Q: The target is a lysozyme inhibitor LprI-like N-terminal domain-containing protein from Methyloceanibacter superfactus: MGQRPDEQLRALVRAQKAWIAYRDENCTFEDELAFGGTSIGGNYSACLCALSHERVEDFARIRQHLLFGN

The starting design is an 80-residue minibinder: SMSAKSIFDAIMEIFEEVKKGSGEKVVEKLKKMSPENAAKVIAFALMNFERPDDYPPKEVVKALKKFAKERGLDVKAVFD

Structure prediction before any mutation:
Amino acid sequence: MGQRPDEQLRALVRAQKAWIAYRDENCTFEDELAFGGTSIGGNYSACLCALSHERVEDFARIRQHLLFGN
Amino acid sequence: SMSAKSIFDAIMEIFEEVKKGSGEKVVEKLKKMSPENAAKVIAFALMNFERPDDYPPKEVVKALKKFAKERGLDVKAVFD
Repeated sequence: MGQRPDEQLRALVRAQKAWIAYRDENCTFEDELAFGGTSIGGNYSACLCALSHERVEDFARIRQHLLFGN
Repeated sequence: SMSAKSIFDAIMEIFEEVKKGSGEKVVEKLKKMSPENAAKVIAFALMNFERPDDYPPKEVVKALKKFAKERGLDVKAVFD
């Protein structure tokens, strides 16, 4: 029924590790397509920051829908 | 009540201050947690934010690391 706090945290950590791997590979992929793997103007770094900002917003939505308002 | 608050809620409370770029307010909220919970929250935050250069502001990441160091919290192996 409800998950225990430790199992909730372990599941979150597993999901986040997978997401971080995606973030890093996606930004490598976008940089390779656009610039042949050279980060001109900081494009790779900007991609990491943009995706990380978006993920924080995802967690805010999850919190509202799953923990308080389902 | 105590049962209404989860570790996910604690992480999100810290993330709100991370978004604002306030290392001072991040520290204020960490002080209200048990050392065990603070270590988990910091470890999770660093997993996400240690690598990006421009988000969040670096003073936030430094505040997280300083808090853990000052209190002897092990935040590198928490989720291994």

Where do they meet?

A: The binder's first and third helices cover a largely hydrophobic patch on the target's helices, including Leu9, Leu12, Val13, Val56 and Phe59. Around it lie the target's polar Gln16 and charged Arg23, Asp24, Glu57 and Arg63. All structures and binding outcomes here are computed predictions, not measurements.

Q: Binder Asn48 hydrogen-bonds to target Gln16 and, through backbone, Arg23, while binder Asp54 grazes target Ser45 and Cys49. Should I expect Asn48Leu with Asp54Leu to boost binding?

A: No, expect a decline. The leucines meet target Arg55, Phe59 and Cys49, but position 48 loses its hydrogen bonds and binder Arg51 loses its salt bridge to target Asp24. The added hydrophobic contact probably cannot repay that.

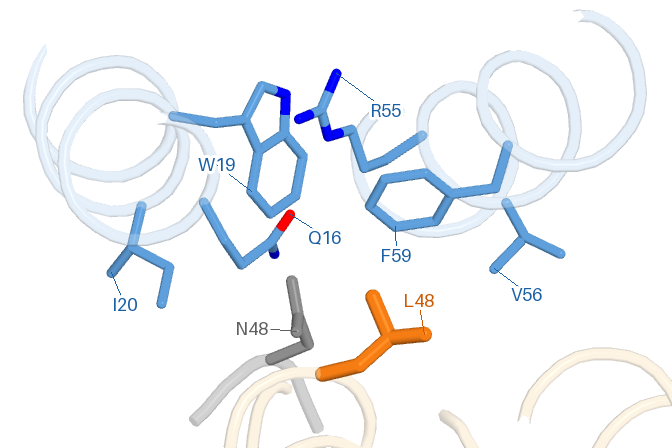
Asn48Leu near target Gln16, Arg55 and Phe59, with the old side chain gray, the new one orange and target residues blue. Only one of the repeated predictions is pictured each time, with dashes for its possible hydrogen bonds; the text goes by what most predictions agree on, which may be fewer bonds.

Q: Binder Ile7 rests against target Leu9. What does Ile7Arg do to complex formation?

A: It is predicted to disfavour it. Arginine pairs with target Asp6, but an exposed salt bridge may be worth less than covering Leu9.

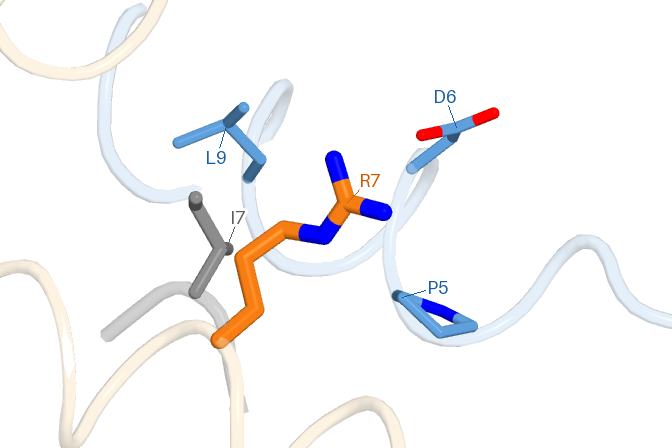
Ile7Arg near target Asp6 and Leu9.

Q: Binder Ser6 skims target Gln8, and Phe8 nestles against target Leu12, Phe59 and Arg63. Binder Arg51 bonds to target Asp24 and Tyr44, and Asp54 grazes target Ser45 and Cys49. Where does a variant with Ser6Leu, Phe8Tyr, Arg51Gln and Asp54Asn land relative to the parent sequence?

A: Below it, in the prediction. Tyr8 hydrogen-bonds to target Phe59's backbone, Leu6 and Asn54 find no steady partner, and Gln51 only brushes target Arg23. The lost salt bridge is a plausible cause, though it is not isolated.

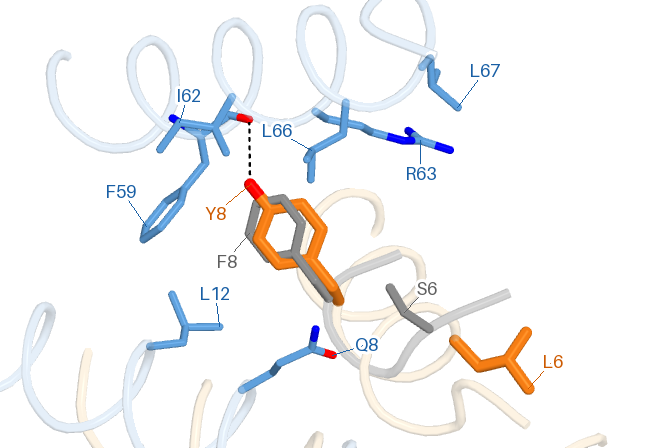
Phe8Tyr and Ser6Leu near target Gln8, Leu12, Phe59 and Arg63.

Q: Binder Phe44 sits among target Leu12, Val13, Gln16 and Phe59, and Asn48 bonds to target Gln16 and Arg23. Suppose Phe44Tyr and Asn48Lys are introduced?

A: Predicted binding weakens sharply, and no reliable complex emerges. A buried hydroxyl or a positive charge near target Arg23 could each be costly.

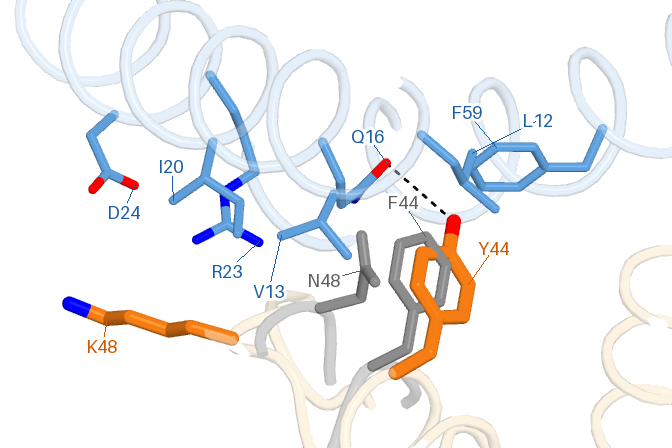
Phe44Tyr and Asn48Lys near target Leu12, Gln16, Arg23 and Phe59.

Q: Binder Lys40 lies against target Leu9. Should I expect Lys40His to help?

A: No, a decline is predicted. Histidine still touches Leu9, but binder Met47 and Asn48 lose hold of target Gln16. The ring may shift the helix, at a cost that new contacts elsewhere do not offset.

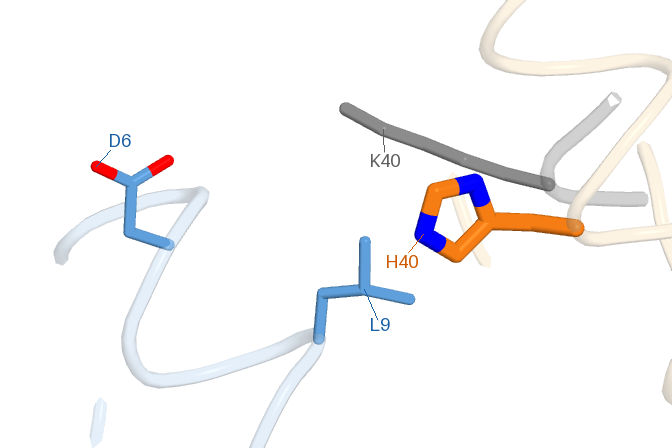
Lys40His near target Asp6 and Leu9.

Q: Binder Phe8 contacts target Leu12, Phe59 and Arg63. Predict the effect of Phe8Tyr alone.

A: Complex formation is predicted to be essentially unaffected. The ring keeps its partners, and the hydrogen bond to Phe59's backbone may just repay stripping water from the hydroxyl. This mutation alone therefore does not explain the earlier decline.

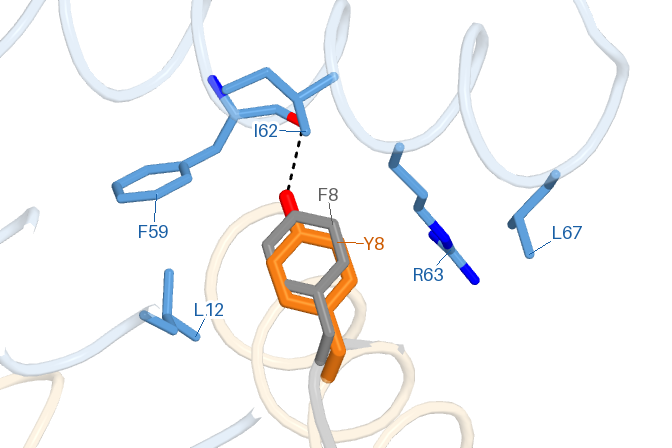
Phe8Tyr near target Leu12, Phe59 and Arg63.

Q: Where does Asn48Tyr land, replacing the binder residue that bonds to target Gln16 and Arg23?

A: Below the parent sequence, with no dependable placement predicted. The ring is probably too bulky for this polar spot.

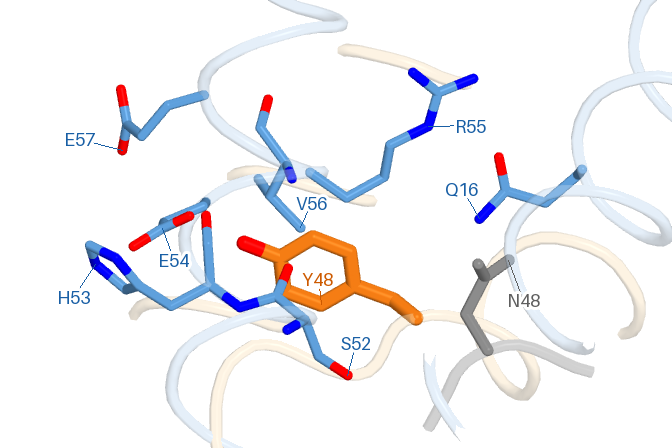
Asn48Tyr, laid onto the earlier design's pose, near target Gln16, Ser52 and Arg55.

Q: Binder Glu13 has no steady target partner. Suppose it is shortened by Glu13Asp?

A: Binding would likely improve. Asp13 forms a salt bridge with target Arg63, perhaps because the shorter chain holds its charge in place better. This becomes the parent sequence.

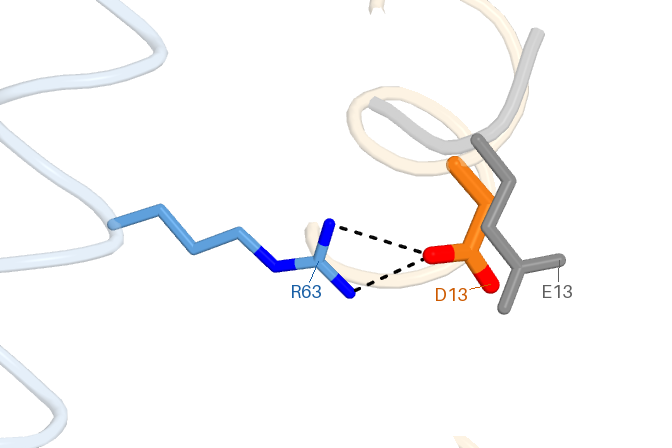
Glu13Asp beside target Arg63.

Q: Binder Glu16 lightly touches target Ala60 and Arg63. Should I expect a boost from Glu16Gln?

A: No, expect weaker binding. Glutamine makes no lasting contact, and removing a negative charge near Arg63 may cost some attraction.

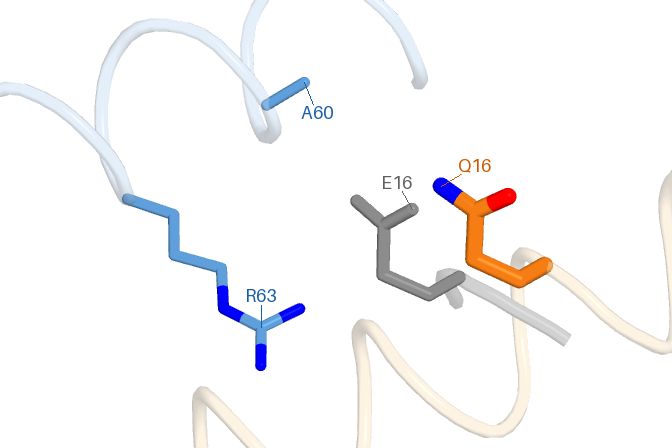
Glu16Gln near target Ala60 and Arg63.

Q: Binder Tyr55 lies across target Cys49, Ser52, His53 and Val56. Predict the outcome of Tyr55Phe.

A: Complex formation is predicted to stay about the same. Phenylalanine keeps those contacts, so the hydroxyl seems dispensable.

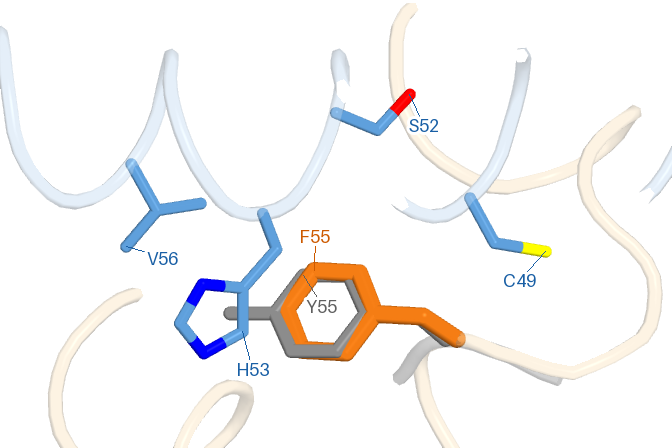
Tyr55Phe against target Cys49, Ser52, His53 and Val56.

Q: Binder Glu16 still skirts target Ala60 and Arg63, and Asn48 bonds to target Gln16 and Arg23. Where does Glu16Gln with Asn48Ser land?

A: Above the parent sequence in the prediction, and it takes over. The binder's new glutamine has no steady partner, but Ser48 keeps the hydrogen bonds, binder Phe49 reaches target Ser52, and binder Arg51 eases away from like-charged target Arg23. Since Glu16Gln alone fares worse, the compact serine probably helps, by itself or in this pairing.

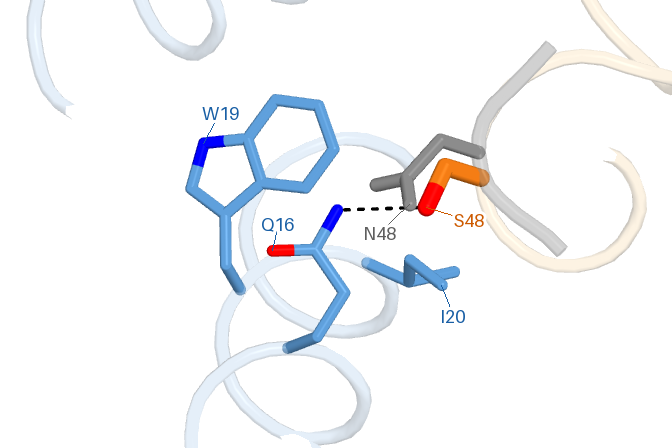
Asn48Ser near target Gln16, Trp19 and Ile20.

Q: Binder Pro52, in a loop, now touches target Leu48. Suppose Pro52Val is introduced?

A: Binding is predicted to improve, and the mutation is kept. Valine also touches Leu48, while binder Arg51 loses its bond to target Tyr44 and nears target Arg23 again. These contacts do not explain the gain.

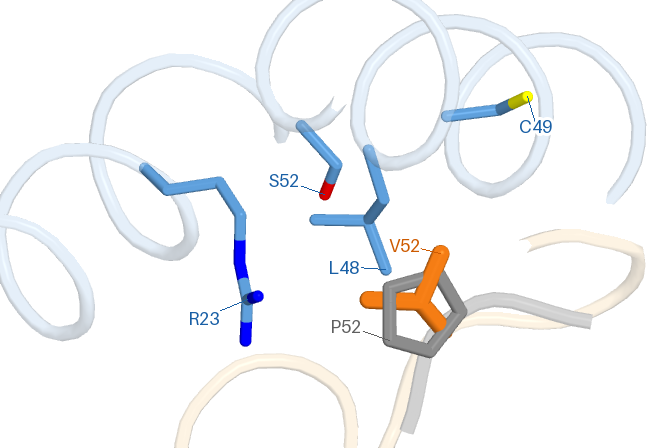
Pro52Val near target Arg23, Leu48, Cys49 and Ser52.

Q: Binder Lys20 makes no regular target contact. Should I expect Lys20Tyr to boost binding?

A: No, expect little change. Tyrosine finds no partner either.

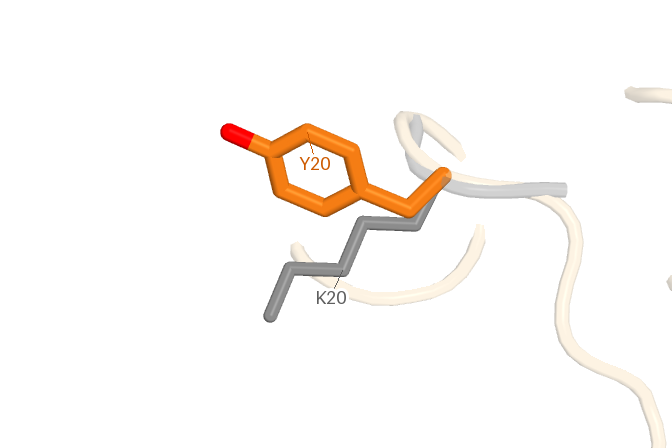
Lys20Tyr, with no target residue close enough to draw.

Q: Binder Pro57 also lacks a steady partner. Predict the outcome of Pro57Met.

A: Complex formation is predicted to be largely unchanged. Methionine reaches target Ser52 and His53, but binder Tyr55 lets go of target Cys49 and Ser52, so contacts appear to be traded.

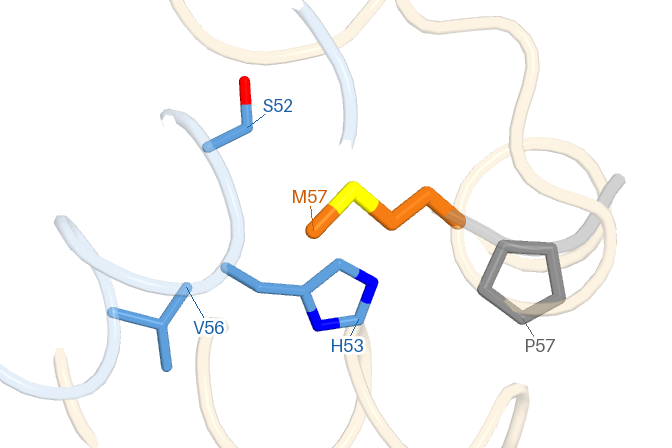
Pro57Met near target Ser52, His53 and Val56.

Q: Binder Ala4 and Pro57 have no steady partners, Met12 leans on target Phe59 and Arg63, and Asp53 grazes target Ser45. Where do Ala4Ser, Met12Val, Asp53Pro and Pro57Met together land?

A: Above the parent sequence, by prediction, and all four carry forward. Ser4 stays free, Val12 adds target Ala60, Pro53 settles against target Ser45, Leu48 and Cys49, and Met57 meets target Ser52 and His53. A closer fit from valine and proline is plausible, but neither is tested alone.

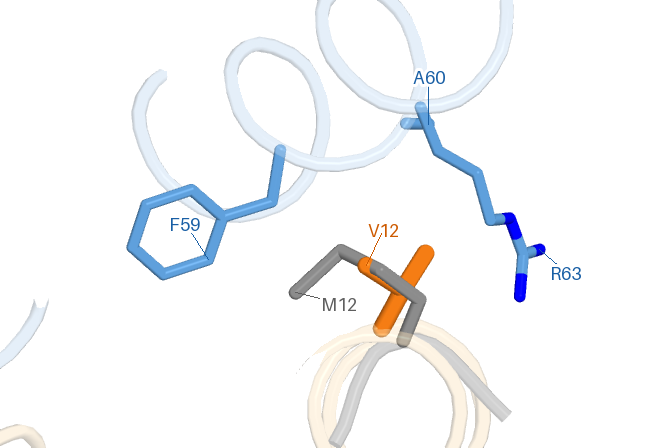
Met12Val against target Phe59, Ala60 and Arg63.

Q: Binder Met47 covers target Gln16, Lys17 and Ile20, and Phe49 touches target Ser52 and Val56. Suppose Met47Asn and Phe49Tyr are introduced?

A: Binding would probably weaken greatly. Asn47 hardly reaches Ile20, and Tyr49 loses Val56. Both make hydrophobic contact positions more polar, and either could be responsible.

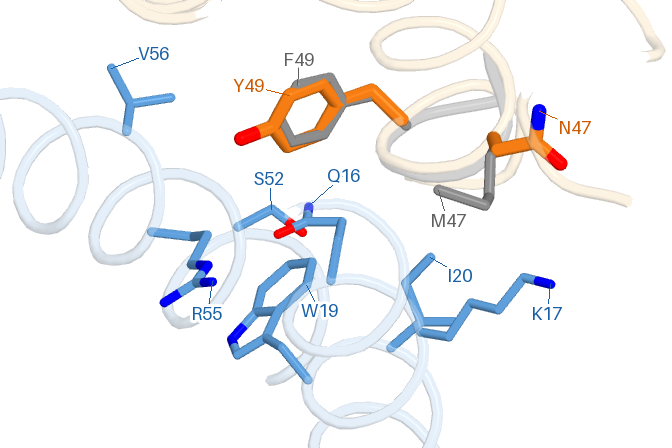
Met47Asn and Phe49Tyr near target Gln16, Ile20, Ser52 and Val56.

Q: Binder Asp9 holds target Arg63 by a salt bridge and a backbone hydrogen bond. Should I expect Asp9Ser to strengthen binding?

A: No, expect no real change. Serine keeps the backbone bond and replaces the salt bridge with a hydrogen bond, which may suffice with binder Asp13 nearby.

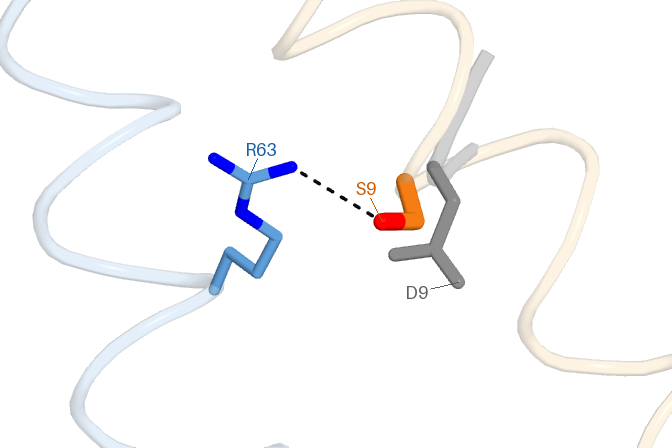
Asp9Ser beside target Arg63.

Q: Binder Lys5 has no consistent target contact. Predict the outcome of Lys5Arg.

A: It is predicted to leave complex formation about the same. Arginine keeps the charge and only brushes target Gln8 and Leu67.

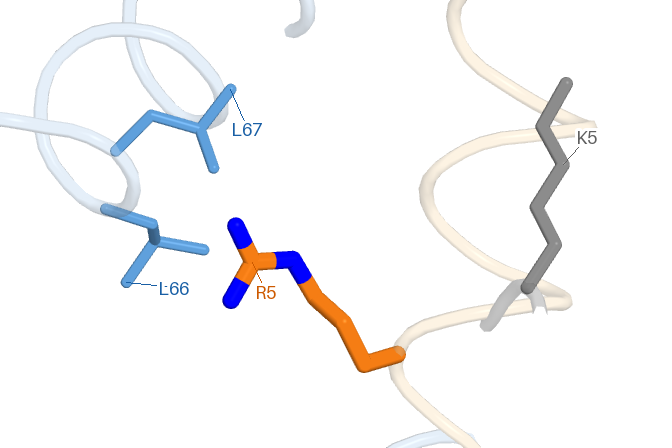
Lys5Arg near target Leu66 and Leu67, with the old binder laid onto the new pose.

Q: Binder Phe8 and Phe44 share target Leu12 and Phe59, Lys19 pairs with target Glu57, and Ser48 bonds to target Gln16 and Arg23. Where do Phe8Trp, Lys19Asn, Phe44Arg and Ser48Trp land?

A: Far below the parent sequence, with no credible complex predicted. Crowding by tryptophan, a buried arginine and a lost salt bridge could all contribute.

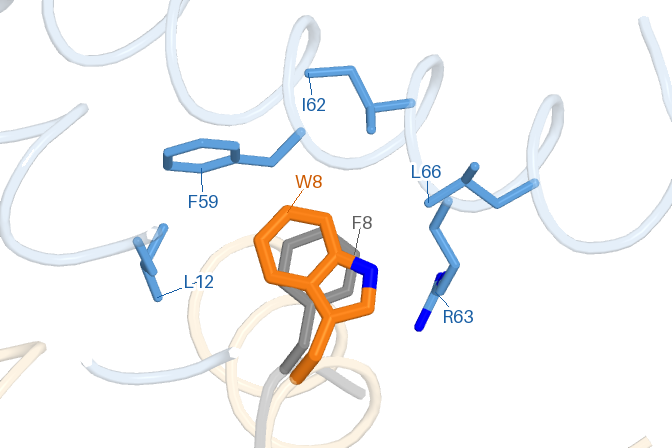
Phe8Trp near target Leu12, Phe59, Ile62 and Arg63.

Q: Which design is best overall?

A: The one carrying Ala4Ser, Met12Val, Glu13Asp, Glu16Gln, Asn48Ser, Pro52Val, Asp53Pro and Pro57Met, predicted to bind far better than the start, with a confidently modelled interface: SMSSKSIFDAIVDIFQEVKKGSGEKVVEKLKKMSPENAAKVIAFALMSFERVPDYPMKEVVKALKKFAKERGLDVKAVFD

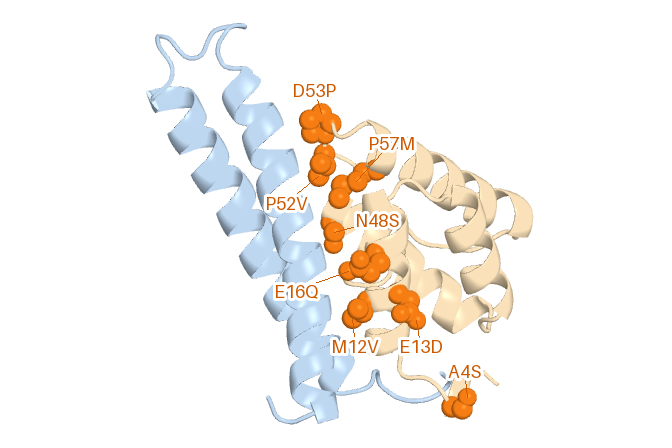
The final complex, with the target pale blue, the binder pale orange and side chains that differ from the start as orange spheres.

Q: What does this target want from a binder?

A: The predictions favor hydrophobic cover for target Leu9, Leu12, Val13, Ile20, Val56 and Phe59, supplied by binder Ile7, Phe8, Val12, Phe15, Phe44, Met47 and Phe49. Binder position 48 does best with a small polar side chain that bonds to target Gln16. At the rim, the best design pairs binder Asp13 with target Arg63, Lys19 with target Glu57 and Arg51 with target Asp24, and fits its Val52 and Pro53 against target Cys49.

The binder tolerates tyrosine at 8, serine at 9 and phenylalanine at 55, and gains nothing from the mutations at 5 and 20. The predictions argue against arginine at 7, histidine at 40 and bulk at 48. They also warn against added polarity at 44, 47 and 49, though that evidence comes only from combined mutations.